Walking a minibinder across a bacterial F5/8 type C domain

The target is an F5/8 type C domain-containing protein from *Streptosporangium canum*. Every structure, contact and change in binding described here is computed by a model that scores predicted interfaces; none has been measured.

Target sequence: MNKQELRVPVRVQEPPAKGPGDNVALGEQAFASSAHGNFPVCGGVDGNKDHAQWGTRTGWNDATPTIFPDSYGVRFPTPQRIDQVELLTIDSAGSPATRFGVKDWDVQVLTDGQWQTVAQVRGNTAGLVTSQFAATTAEAVQVVIYASNDARYSRIMELEVRGA

Starting design, a 67-residue minibinder and the first incumbent: NIIDELAGMDFKNIFEIQEAFVDRLEAKFASGNFSPEERKKIIKKEAKQLYIFIQQWLKKKEEEAKQ

1. The first mutant carries D23N + L25E + Y51N, with the first two edits on the binder's helix 2 and the third on helix 3. Predicted binding is essentially unchanged, so the incumbent stays. Asp23 forms a salt bridge with the target's Arg152, and Asn23 keeps only a hydrogen bond to it. Leu25 has a slight contact with the target's Pro65, which Glu25 gives up. Tyr51 lies against the target's His36, Gly37 and Asn38, while the smaller Asn51 keeps His36 alone, adding a hydrogen bond. That new bond may offset some of the lost contact.

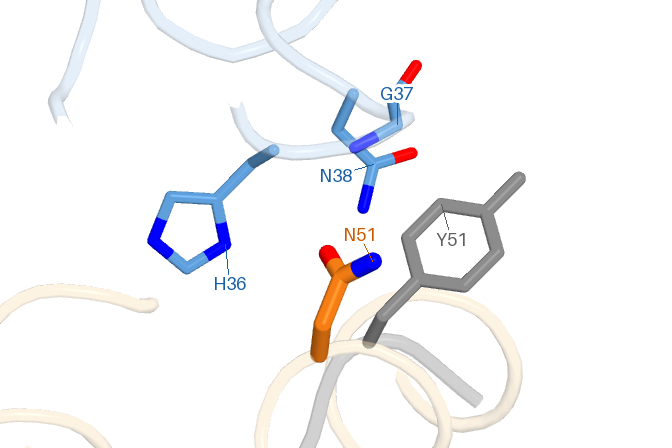
Y51N beside the target's His36, Gly37 and Asn38, with the old side chain in gray, the new one in orange and target residues in blue. Each close-up shows one of several predicted models, with close polar atoms joined by dashes; only those that persist from model to model count as bonds in the text.

2. Next comes E19L + I54Y, one edit on each of the same two helices. This mutant is predicted to impair binding severely, and the incumbent is kept. Glu19 pairs with the target's Arg99, touches Phe100 and makes a backbone hydrogen bond to Arg152; Leu19 retains only the Phe100 contact. On helix 3, Tyr54 keeps Ile54's contact with Asn38 and adds His36. A likely reason for the drop is that leucine has no charge to offer Arg99, though the two edits were not separated.

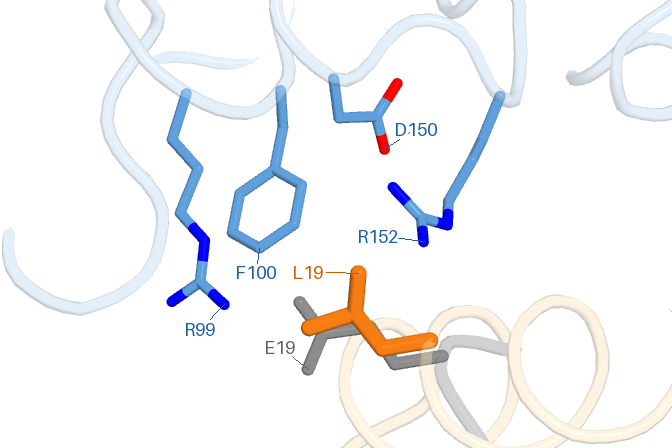
E19L beside the target's Arg99, Phe100, Asp150 and Arg152.

3. A47S + I52V makes two small changes on helix 3. The modelled interaction gets stronger, by a plain margin, and both edits are carried forward. Ala47 sits at the edge of the target's Ala63, and Ser47 grazes both Ala63 and Pro65. Residue 52 has no steady target contact as either isoleucine or valine. Elsewhere, the binder's Val22 now also rests on Pro65. These shifts are modest and don't clearly account for the gain.

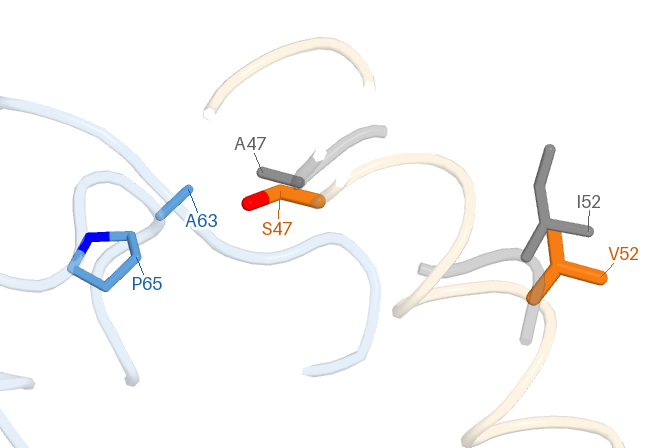
A47S and I52V, with the target's Ala63 and Pro65.

4. On this new incumbent, the mutant V22Q + Y51F + L58D alters one residue on helix 2 and two on helix 3. It is expected to reduce affinity sharply, and none of it is kept. Val22 touches the target's Pro65, Arg152 and Tyr153, but Gln22 holds only Arg152. Phe51 still lies against Asn38, exchanging Gly37 for His36, and Asp58 picks up Thr56. Glu19 also loses its backbone hydrogen bond to Arg152. Placing a polar glutamine where valine met proline and tyrosine may contribute, but three edits share the result.

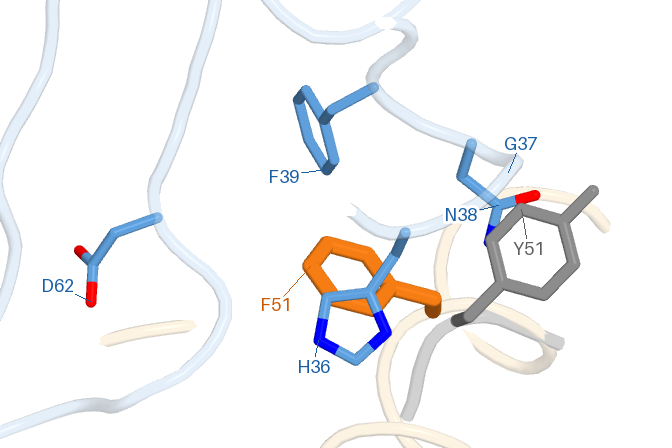
Y51F beside the target's His36, Gly37, Asn38, Phe39 and Asp62.

5. K40G + S47R changes two helix 3 positions that lie near the target's loops. Predicted binding is greatly reduced, and the incumbent stands. Before the edits, Lys40 lightly touches the target's Ile67, and Ser47 does the same with Ala63 and Pro65. The model doesn't settle on a reliable placement for this mutant, so its new contacts can't be read. Glycine tends to loosen a helix and arginine is far bulkier than serine; either could be responsible.

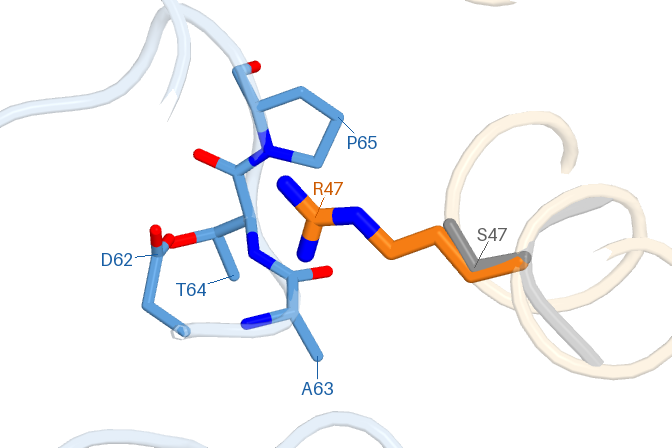
S47R laid onto the earlier design's pose, near the target's Asp62, Ala63, Thr64 and Pro65.

6. N13L + Q18Y edits the loop before helix 2 and a position within that helix. The mutant is predicted to bind far more weakly, so neither edit is adopted. Asn13 only brushes the target's Ser95. Gln18 is busier, with hydrogen bonds to Asn61 and Arg155 and a contact with Tyr153. Here too the model offers no trustworthy pose, leaving the replacement contacts unknown. Tyrosine's extra bulk at position 18 is one possible cause.

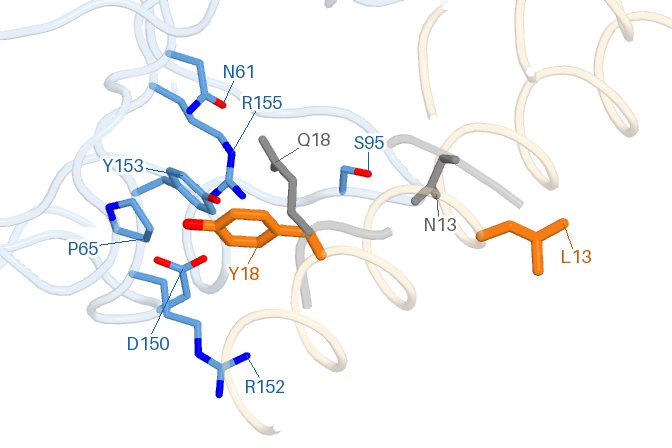
Q18Y and N13L laid onto the earlier design's pose, with the target's Asn61, Pro65, Ser95, Asp150, Arg152, Tyr153 and Arg155.

7. Y51D + L58K places two charged side chains on helix 3. This mutant is predicted to improve binding plainly and becomes the incumbent. Tyr51 makes contact with Gly37 and Asn38; Asp51 stays against Gly37, hydrogen-bonds to its backbone and forms another hydrogen bond to His36. Leu58 merely grazes Gly55, whereas Lys58 hydrogen-bonds to that residue's backbone. Aspartate's negative charge may suit a histidine neighbor, which can carry positive charge. How much each edit contributes is unknown.

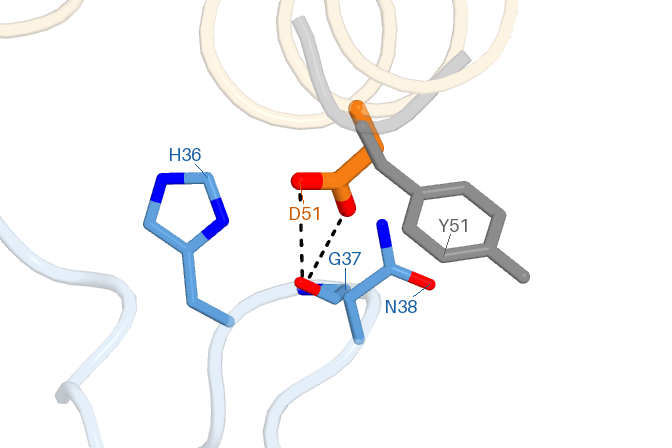
Y51D beside the target's His36, Gly37 and Asn38.

8. E26L + K58M + K60R spans both helices. Predicted binding holds level, and the incumbent remains. Glu26 has a salt bridge with the target's Arg152; Leu26 trades it for contact with Thr66. Met58 loses Lys58's hydrogen bond to the Gly55 backbone and lightly touches Gly55 and Thr56. Residue 60 has no steady target contact in either form. Two polar links disappear without a predicted penalty, which the contacts alone don't explain.

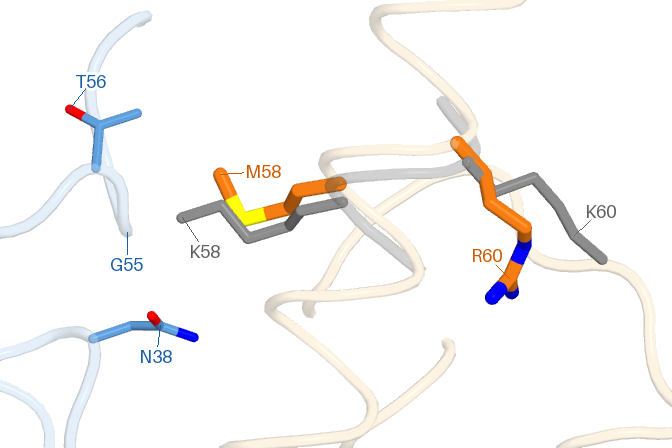
K58M and K60R, with the target's Asn38, Gly55 and Thr56.

9. E19D + I54V + Q55A shortens three side chains, one on helix 2 and two on helix 3. The mutant is expected to enhance affinity by a plain step, and all three edits go forward. Asp19 gives up Glu19's contact with Phe100, but forms salt bridges with both Arg99 and Arg152 and keeps the backbone hydrogen bond to Arg152. It also sits near Asp150, a like charge. Val54 and Ala55 touch the target less than their predecessors. The second salt bridge is a plausible source of the gain, though not an isolated one.

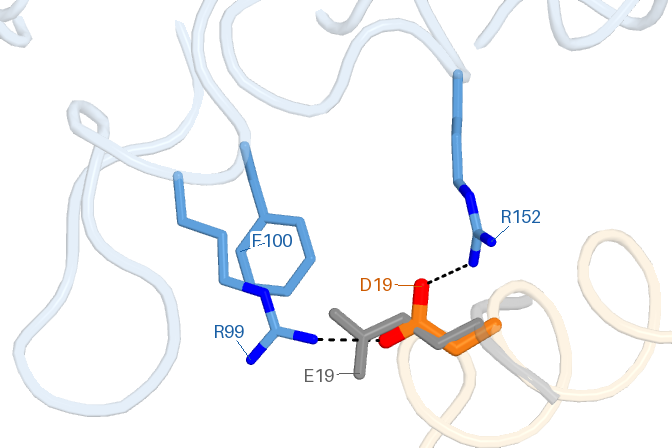
E19D beside the target's Arg99, Phe100 and Arg152.

10. F15L + D19Y changes two helix 2 residues. The modelled interaction becomes much weaker, and the incumbent stays in place. Leu15 touches the same target residues as Phe15: Trp54, Ile90, Ser95, Phe100 and Arg155. Tyr19 loses both of Asp19's salt bridges, while gaining a hydrogen bond to Asp150 and contact with Arg99, Phe100, Asp150 and Arg152. Losing a negative charge between two arginines is the likelier reason, as it was lost with Leu19 too.

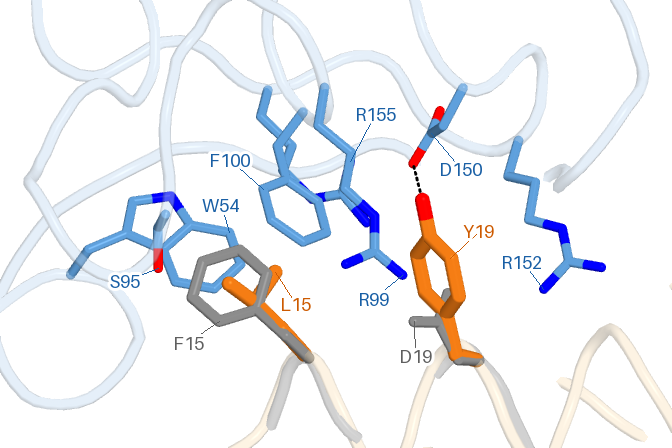
F15L and D19Y, with the target's Trp54, Ser95, Arg99, Phe100, Asp150, Arg152 and Arg155.

11. Q18H + D23E + E26D works entirely on helix 2. No real change in affinity is predicted, so the incumbent holds. His18 keeps Gln18's contact with Tyr153 but not its hydrogen bonds to Asn61 and Arg155. Glu23 just touches Arg152, and Asp26 only grazes Thr66, so both salt bridges to Arg152 vanish. Asp19's backbone hydrogen bond to Arg152 is also lost. On contacts alone one might expect a penalty; the prediction shows none.

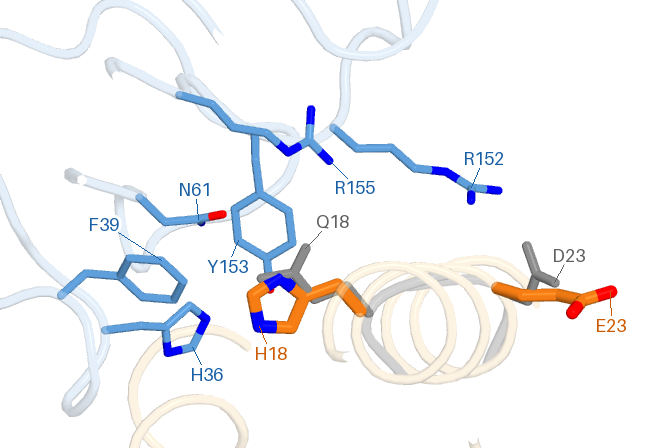
Q18H and D23E, with the target's His36, Phe39, Asn61, Arg152, Tyr153 and Arg155.

12. Q18W + K58L puts a large aromatic on helix 2 and a greasy side chain on helix 3. Predicted binding falls steeply, and neither edit is retained. Trp18 covers His36, Phe39, Asn61 and Tyr153, but without Gln18's hydrogen bonds to Asn61 and Arg155. Leu58 replaces the link to the Gly55 backbone with contact on Asn38. Since His18 also lacked those hydrogen bonds and did no evident harm, tryptophan's size is a better suspect, with K58L still a possible contributor.

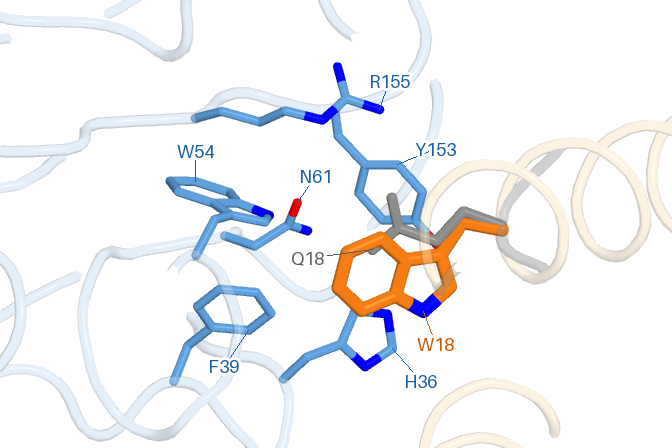
Q18W beside the target's His36, Phe39, Trp54, Asn61, Tyr153 and Arg155.

13. E37A + K41E + K44V lies wholly on helix 3. The mutant is predicted to bind about as well as the incumbent, which is retained. Residues 37 and 41 have no steady target contact before or after. Lys44 rests against the target's Thr64, and the shorter Val44 only skims it. With so little of the interface altered, a flat result is unsurprising.

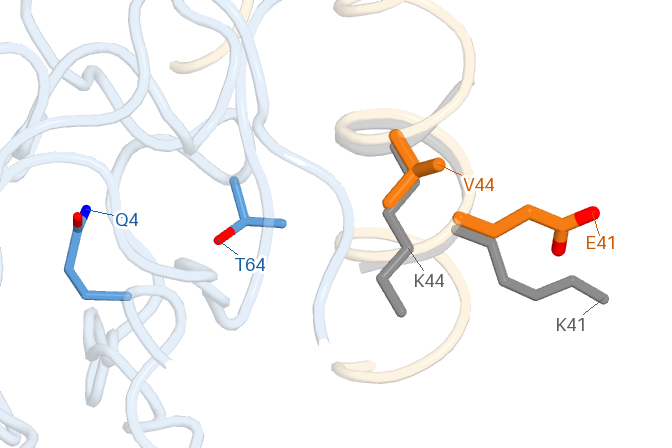
K44V and K41E, with the target's Gln4 and Thr64.

14. F21Y + L25R returns to helix 2. Predicted binding is again unchanged, and the incumbent stays. Phe21 and Tyr21 alike touch Pro65 and Tyr153 only lightly. Leu25 skirts Pro65, and Arg25 has no steady contact. Nearby, Glu26 swaps its salt bridge with Arg152 for contact with Thr66. Both edited positions look peripheral, which fits the result.

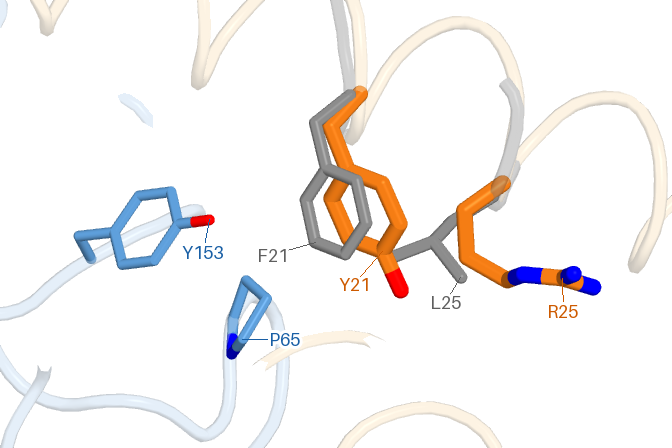
F21Y and L25R, with the target's Pro65 and Tyr153.

15. V22F + K44R enlarges one side chain on each helix. The mutant is predicted to impair binding badly, and the incumbent is kept. Phe22 retains Val22's contacts with Pro65, Arg152 and Tyr153 and adds Thr66. Arg44 loses Lys44's contact with Thr64, as does the neighboring Ile43, and Asp19 loses its backbone hydrogen bond to Arg152. The larger ring may disturb its surroundings, but the edits were tested together.

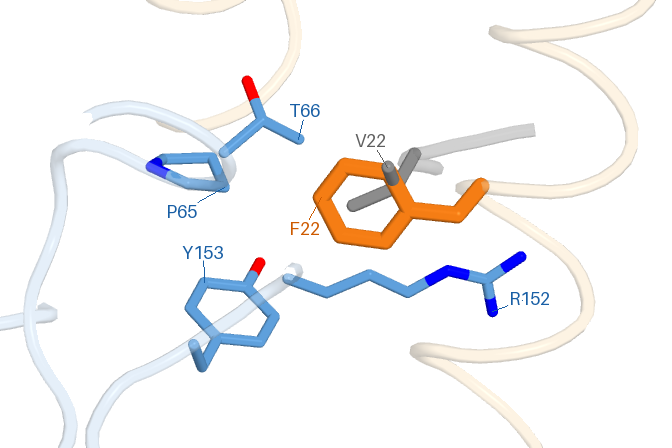
V22F beside the target's Pro65, Thr66, Arg152 and Tyr153.

16. F15V + D23E trims one helix 2 side chain and lengthens another. Predicted binding stays level, and the incumbent is not replaced. Phe15 touches Trp54, Ile90, Ser95, Phe100 and Arg155, whereas Val15 keeps only Phe100. Glu23 reduces Asp23's salt bridge with Arg152 to a faint touch. The lost contacts would suggest a weaker interface, so they don't explain this outcome.

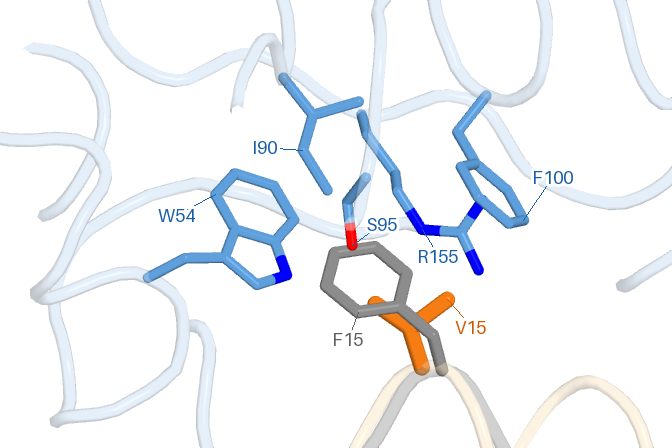
F15V beside the target's Trp54, Ile90, Ser95, Phe100 and Arg155.

The overall best is therefore the mutant from paragraph 9, predicted to bind far better than the starting design. It carries E19D, A47S, Y51D, I52V, I54V, Q55A and L58K: NIIDELAGMDFKNIFEIQDAFVDRLEAKFASGNFSPEERKKIIKKESKQLDVFVAQWKKKKEEEAKQ

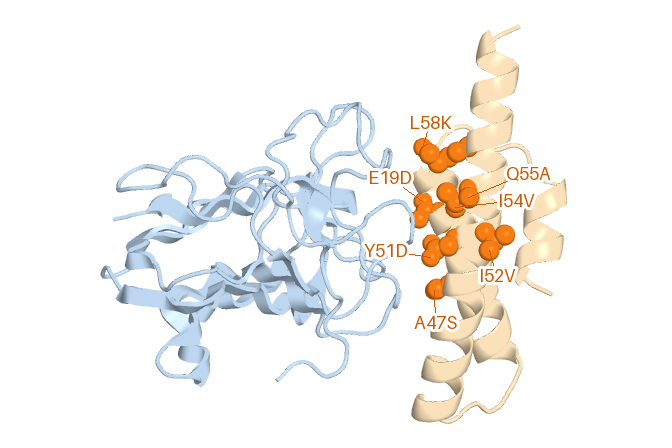
The whole final complex, with the target in pale blue, the binder in pale orange and the side chains that differ from the start as orange spheres.

What this target wants from a binder, as far as the predictions go, is first an acid at position 19, facing Arg99 and Arg152. Aspartate is favored there, and both uncharged replacements came with large losses. Position 18 favors glutamine, tolerates histidine, and is best kept free of tyrosine or tryptophan. Position 22 favors a compact, greasy valine; glutamine and phenylalanine each appeared in much weaker mutants. At position 51, aspartate suits His36 and Gly37, and at 58 lysine can reach the Gly55 backbone, although methionine was tolerated. Small side chains at 47 and 54 are the safer choice, with arginine at 47 and tyrosine at 54 both under suspicion. Most of these lessons come from combined edits, so they remain provisional.

Some contacts matter less than they look. Changes at 15, 23 and 26 removed contacts or salt bridges without a predicted cost, and 21 and 25 also tolerated substitution. The predictions favor spending effort on the acid at 19 and the polar contacts of helix 3, and avoiding added bulk at 18 and 22.